User: My target is a WD40 repeat domain-containing protein from Micromonospora, possibly just one domain of it. Where does my 63-residue minibinder sit on it?

Target: DGTTLLVTAGGDRVVRLWDPDSLQPAGELHGHTSRIYAVGTWSRPGGTTMLVSAGYDRIVRLWDPDSLQPAGELHGHTSAINAVGTWSRPDGTTLLVTAGDDRVVRLWDPDSLQPAGELHGHTSRINAVGTWSRPDGTTLLVTAGDDACVLTWKTTCNER

Starting binder: KKLYVFTQDKDGNFKYKSGDEVRPLKPVKDKDGNKAYAFEVEDKLYLINEDGKLRKYELKEKQ

Backbone model:
Amino acid sequence: DGTTLLVTAGGDRVVRLWDPDSLQPAGELHGHTSRIYAVGTWSRPGGTTMLVSAGYDRIVRLWDPDSLQPAGELHGHTSAINAVGTWSRPDGTTLLVTAGDDRVVRLWDPDSLQPAGELHGHTSRINAVGTWSRPDGTTLLVTAGDDACVLTWKTTCNER
Amino acid sequence: KKLYVFTQDKDGNFKYKSGDEVRPLKPVKDKDGNKAYAFEVEDKLYLINEDGKLRKYELKEKQ
Repeated sequence: DGTTLLVTAGGDRVVRLWDPDSLQPAGELHGHTSRIYAVGTWSRPGGTTMLVSAGYDRIVRLWDPDSLQPAGELHGHTSAINAVGTWSRPDGTTLLVTAGDDRVVRLWDPDSLQPAGELHGHTSRINAVGTWSRPDGTTLLVTAGDDACVLTWKTTCNER
Repeated sequence: KKLYVFTQDKDGNFKYKSGDEVRPLKPVKDKDGNKAYAFEVEDKLYLINEDGKLRKYELKEKQ
């Protein structure tokens, strides 16, 4: 719908939504058992956008921002998750990207919600995920962590 | 639905996230002298405390 919401998350383990006009609480998303370090949005096929949260409890949680109900859990990380992002493929699909203390960048398929790949190379925890759009129209995934390295990844997994 | 997402890091600082863009919020002091972070959404100003509580931006003494 045309509604605007403010979304906050941090050390209180709850993703909070707020009406920007009244500042009344518009919802609380409960489920994380420890600190939340990352929140983002993820546009899936069919035009739906999900809230995504992740943190110390190692679980990526998906939430429907309209119904305020859980929409899924993504399991696989073996330690804290510090970063959430998205990475658009040339075919128009947008992968969810998660990364953290287990040193693995994980990619998630927006249709099936199944693992879509793992990117290895970091030797320390990963703290940040982003993208770099190059002049030639390609978009690289960029990850950075405590190993003082910024790794870049192409849209095709494993040079794919 | 438009979602404006603000995430607090391990040091207590808030950042605005829009897709892959991340921008740090400017820390300010509220009317009681407590640290907060100011941001603007659709021409309205807001404050968010270090504990995550959201308020309207009111800096009558300090701008």

Reply: The binder's first strand pairs, backbone to backbone, with target T3 through A9. Binder L3 and V5 face a mostly hydrophobic surface around target V7, while binder Y46 and L54 cover a patch formed by target L6, W18, P20 and L23. All structures and binding outcomes here are computed predictions, not measurements.

User: Would V41L make the binder better?

Reply: Probably not; it looks unchanged. Binder V41, in strand 5, rests against target L6, which the longer leucine only grazes. The extra carbon seems to buy nothing, and the starting design remains the running best.

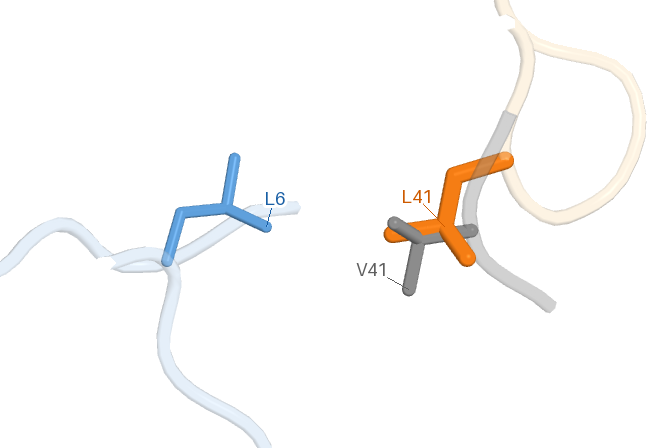
Binder mutation V41L beside target L6, with the old side chain gray, the new one orange and the target blue. Here and below, any dashes link polar atoms that lie close in one sampled model; only those that persist from model to model count as bonds in the text.

User: Could K1W with F6Q boost predicted affinity?

Reply: No, the pair is predicted to reduce it. Binder K1 forms a salt bridge with target D66, and binder F6, in the pairing strand, lies against target T8. The variant has no reliable placement, so the lost charge, the lost phenyl ring or both could be responsible.

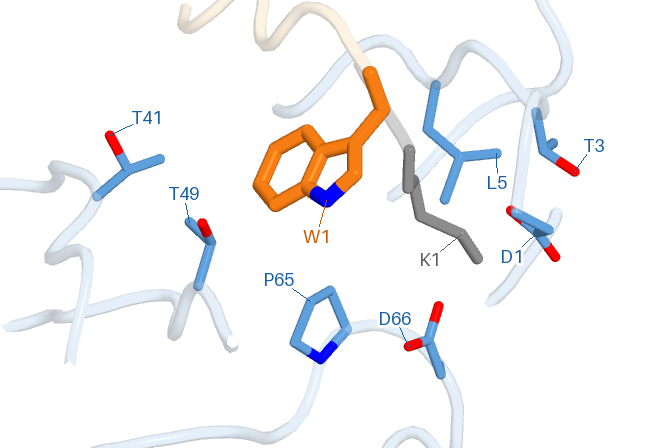
K1W, overlaid on the earlier design's pose, near target T3, L5, P65 and D66.

User: Could F14M with L54V weaken the modelled interaction?

Reply: Yes, it likely does. Binder F14, in strand 2, only brushes target A9, whereas binder L54, in strand 7, meets target L6, W18 and L23. Valine may be too short for that patch, but the pose is uncertain and neither mutation is isolated.

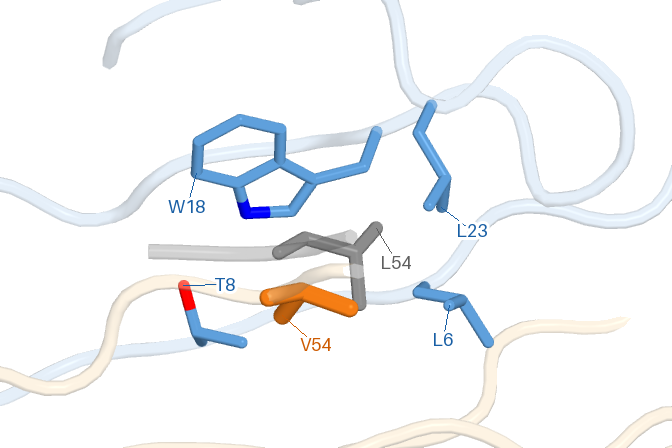
L54V with target L6, T8, W18 and L23.

User: Is the target expected to be bound less tightly after K2R and K10L?

Reply: No, about equally tightly, by prediction. Binder R2 keeps the backbone hydrogen bonds to target T3 and L5. In a binder loop, L10 still touches target Y37 and removes a positive charge near target R125, without evident benefit. Neither is kept at this step.

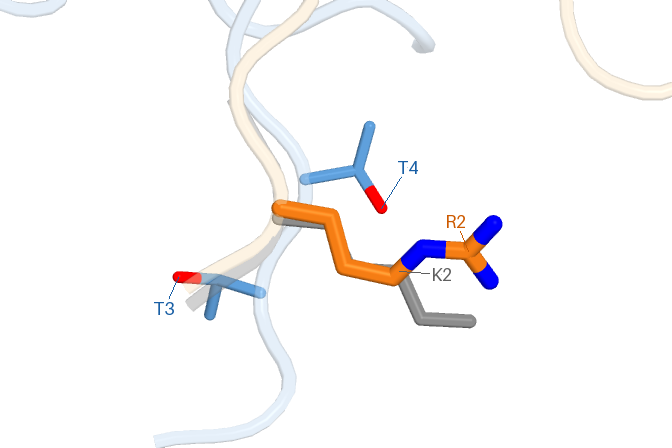
K2R with target T3 and T4.

User: Is the effect of K2R alone on computed affinity positive, negative, or null?

Reply: Null, as modelled. Lysine and arginine both lean on target T4, and the strand pairing uses backbone atoms common to both.

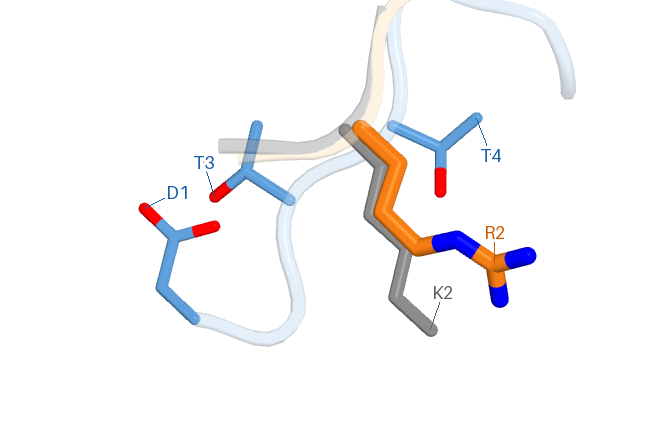
K2R beside target D1, T3 and T4.

User: Going by the predictions, is the Y46W variant worth synthesizing?

Reply: No, it is predicted to bind more weakly. Binder Y46, in strand 6, nestles against target L6, P20 and L23 and hydrogen-bonds to the P20 backbone. The variant cannot be placed reliably. Tryptophan is bulkier and lacks the hydroxyl, so it may spoil both the fit and the bond.

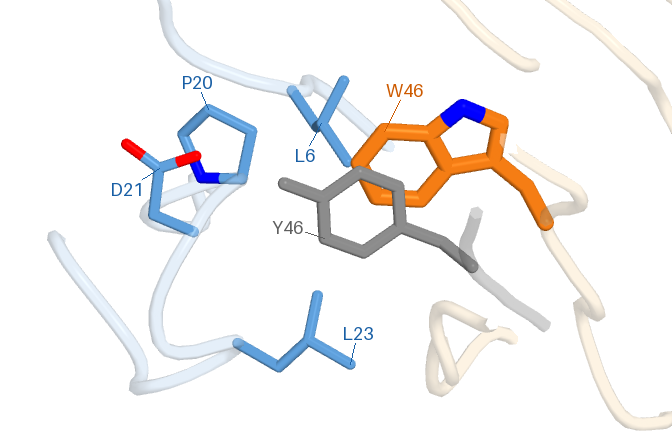
Y46W with target L6, P20, D21 and L23.

User: Would T7S improve the binder?

Reply: Probably not; it looks level. Binder T7, in the pairing strand, touches target A38, and serine touches both A38 and V39. Threonine's methyl group appears dispensable. The starting design is still the running best.

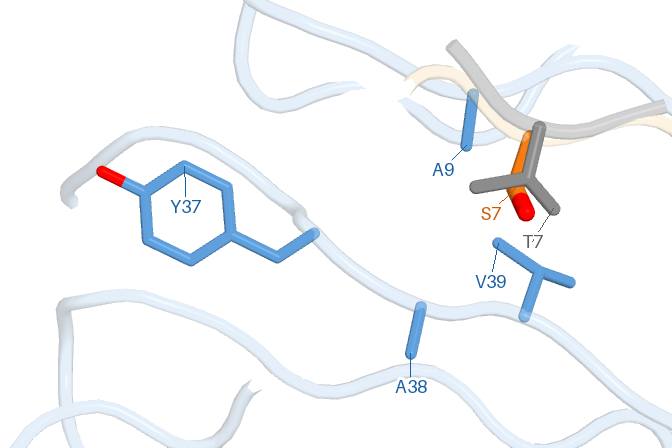
T7S near target A9, Y37, A38 and V39.

User: Could G52L boost predicted affinity for the target?

Reply: Yes, it is expected to boost it greatly. Binder G52, in strand 7, hardly reaches target T8 and W18, whereas leucine lies across target T8, A9 and G10. It plausibly fills space that glycine leaves empty. Elsewhere, binder T7 and K17 gain hydrogen bonds to the target V39 backbone, though binder Y46 and I48 lose some packing. This becomes the running best.

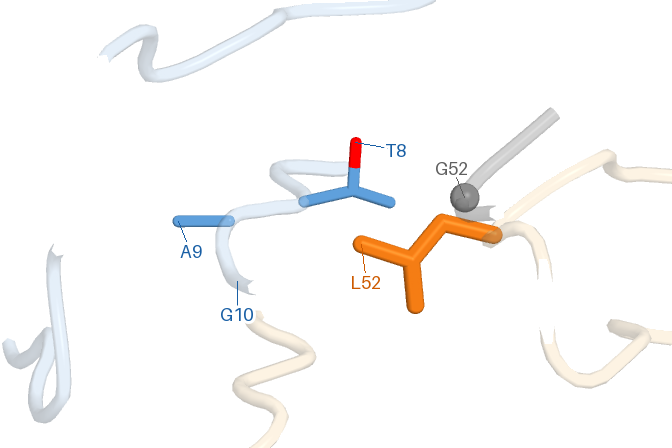
G52L with target T8, A9 and G10.

User: Could D9P weaken the interaction?

Reply: Yes, it is predicted to weaken it severely. Binder D9 only skims target Y37, but it ends the pairing strand. Proline restricts the backbone and has no amide hydrogen, so it may distort that strand, which would fit the lack of a dependable pose.

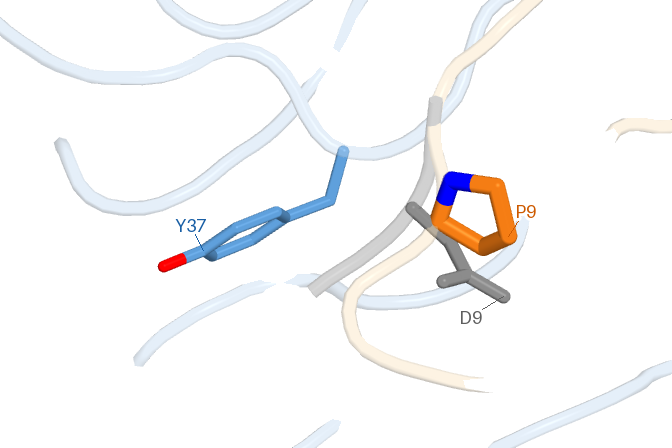
D9P beside target Y37.

User: Is the target expected to be held less tightly after K1Q?

Reply: No, predicted binding is about as tight. Binder Q1 trades the salt bridge with target D66 for a hydrogen bond, and its backbone pairs with target D1. A neutral polar residue seems adequate here, but the running best keeps lysine.

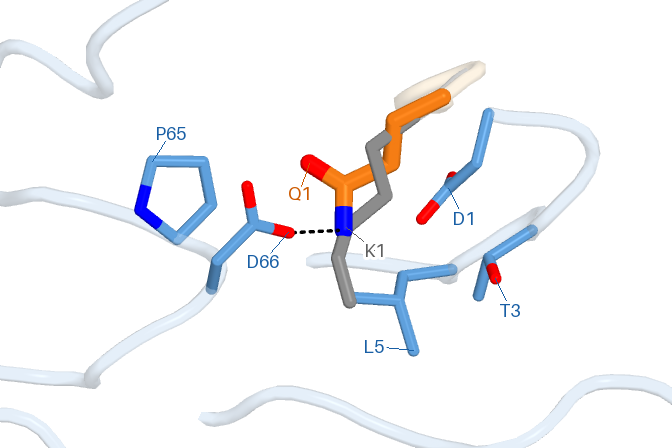
K1Q with target D1, T3, P65 and D66.

User: Is the effect of K2R with F6I positive, negative, or null?

Reply: Positive for predicted affinity. Binder R2 adds a hydrogen bond to target T4. Binder I6 keeps its backbone bonds to target V7 and A9 but gives up contact with T8. Binder I48 now meets that threonine, and binder V41 and Y46 regain target L6. Isoleucine favors strands and may let its neighbors settle, though it is never tried alone. Both mutations join the running best.

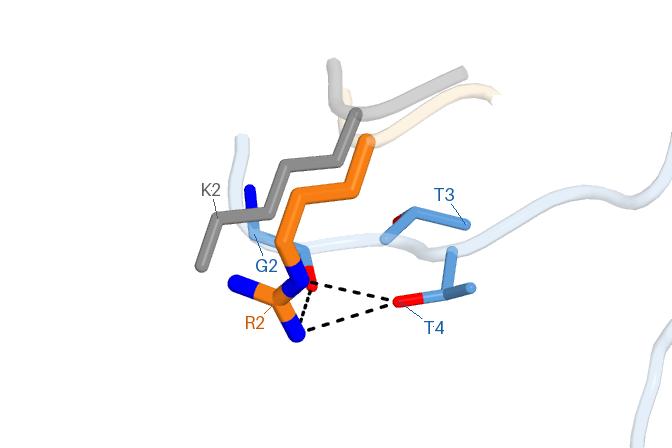
K2R near target G2, T3 and T4.

User: Judging by predicted affinity, is a variant with K10H and L54H worth making?

Reply: No, it is expected to bind far more weakly. In the running best, binder K10 forms a salt bridge with target D101, and binder L54 covers target T8, W18 and L23. Histidine, polar and mostly uncharged, may serve neither role, but no trustworthy pose emerges and the two effects cannot be separated.

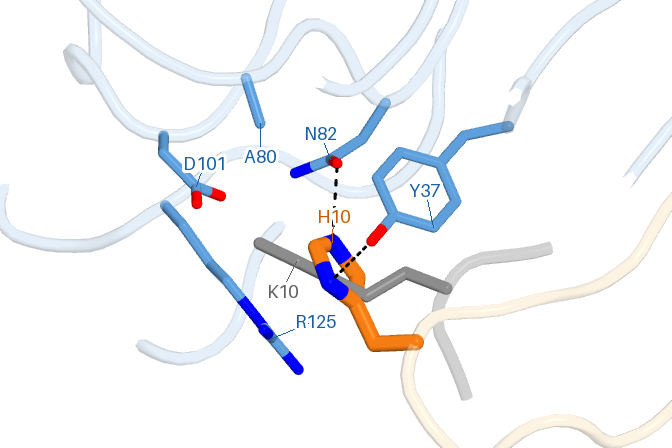
K10H with target Y37, N82, D101 and R125.

User: Would Q8F with K35L make the binder better?

Reply: Probably not; it looks much worse. Binder F8 retains the backbone bond to target A9, and binder position 35, in strand 5, has no lasting target contact either way. Binder K17 loses its bond to the target V39 backbone, but the contacts do not explain so large a drop.

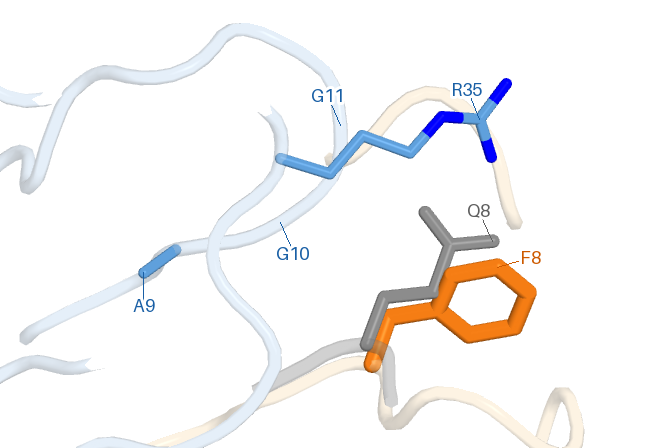
Q8F beside target A9, G10, G11 and R35.

User: Could K10R with L54D raise computed affinity?

Reply: No, it is predicted to lower it sharply. Binder R10 preserves the salt bridge with target D101, but binder D54 lets go of target T8, W18 and L23, and binder Y46 and I48 lose packing too. A carboxylate is costly to bury against hydrophobic residues, making L54D the likelier cause, though this step does not isolate it.

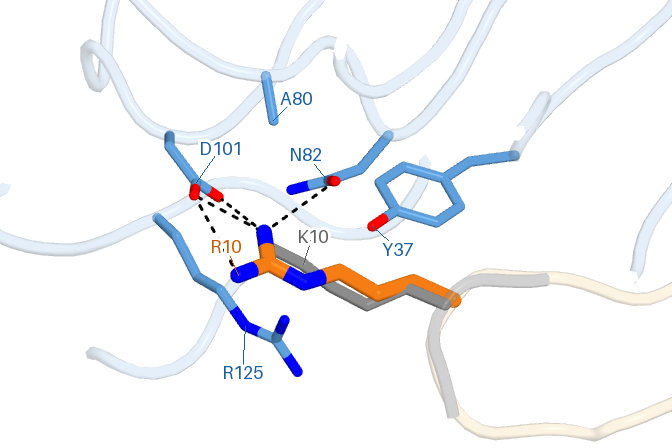
K10R with target Y37, N82, D101 and R125.

User: Could V5L with T7S weaken the interaction?

Reply: Unlikely; they are expected to strengthen it. In the pairing strand, binder V5 touches target V7 and V39, and leucine extends that reach to G40, T41 and L51. Binder S7 makes only glancing contact, and binder L3 loses target V7. Fuller packing by leucine is a plausible reason, since T7S alone looks neutral in the starting design, but serine could contribute here. Both enter the running best.

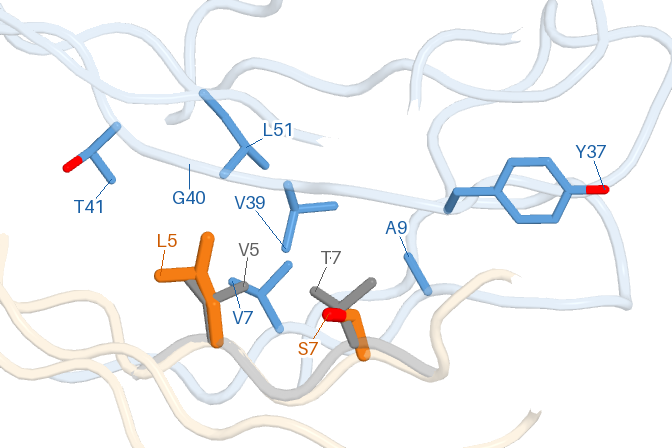
V5L and T7S with target V7, A9, V39, G40, T41 and L51.

User: Will modelled binding be looser after K1R?

Reply: No, it is expected to be equally tight. Binder R1 keeps the salt bridge with target D66 and the hydrogen bond to the target P65 backbone, apparently doing much the same job as lysine. K1 stays in the binder.

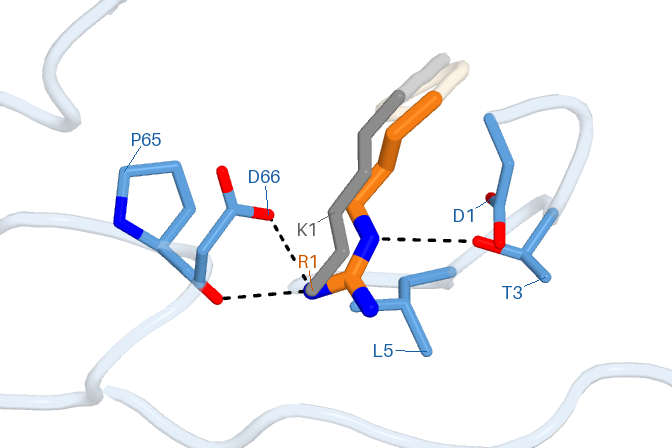
K1R with target T3, L5, P65 and D66.

User: Is the effect of K1R plus E50K positive, negative, or null?

Reply: Null, according to the prediction. Binder R1 again pairs with target D66, and binder loop position 50 makes no stable target contact with either charge. Binder Q8 gains a hydrogen bond to the target G11 backbone, to no clear advantage.

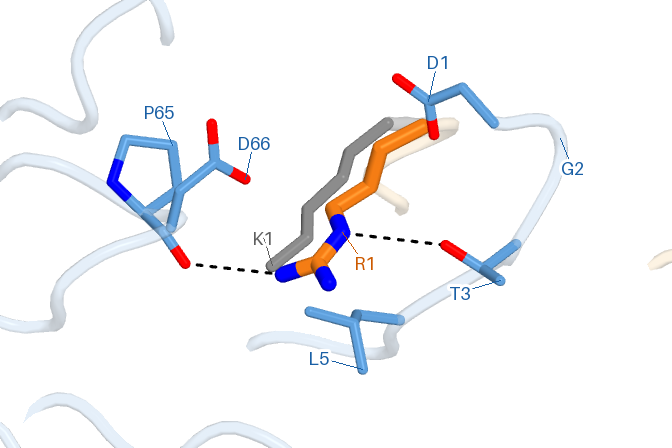
K1R near target D1, G2, T3, L5, P65 and D66.

User: Given its expected affinity, is E50K alone worth synthesizing?

Reply: Probably not; predicted binding looks unchanged. Neither glutamate nor lysine engages the target from this loop, which may be why reversing the charge matters so little. The running best stands.

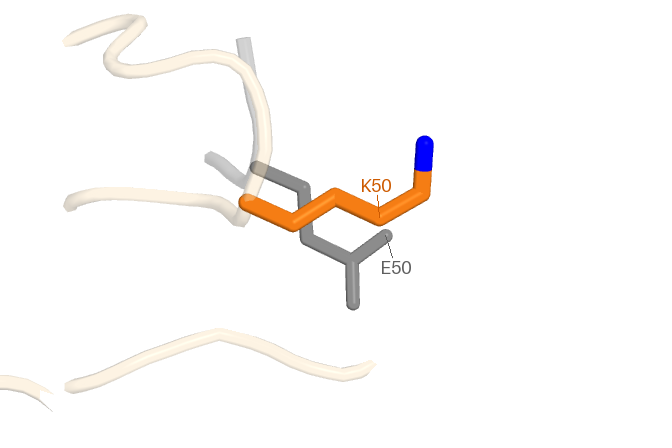
E50K in the binder, with no target residue near enough to draw.

User: Which design is best overall?

Reply: The one carrying K2R, V5L, F6I, T7S and G52L, which is predicted to bind far better than the start, with a confidently modelled interface.

Its sequence: KRLYLISQDKDGNFKYKSGDEVRPLKPVKDKDGNKAYAFEVEDKLYLINEDLKLRKYELKEKQ

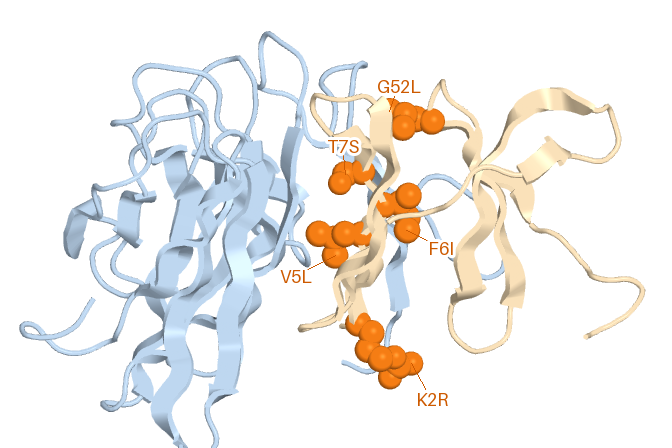
The whole final complex, with the target pale blue, the binder pale orange and side chains that differ from the start as orange spheres.

User: What does this target want from a binder?

Reply: The predictions favor a strand paired with target T3 through A9, using the backbone of binder positions 2, 4, 6 and 8, with hydrophobic packing on both faces. On one face, they favor leucines at binder positions 3 and 5, against target T41 and L51. On the other, they favor binder Y46 by target P20, binder L54 against target W18 and L23, and binder L52 over target A9 and G10, the clearest single gain.

Around the edge, the favored design has a positive side chain at binder position 10 near target D101. Binder position 1 accepts lysine, arginine or glutamine beside target D66, and binder position 7 accepts serine or threonine.

The predictions argue against proline at binder position 9 and tryptophan at 46. They also disfavor smaller, polar or charged replacements for binder L54, although each comes with a second mutation, and the pairs K1W with F6Q and Q8F with K35L.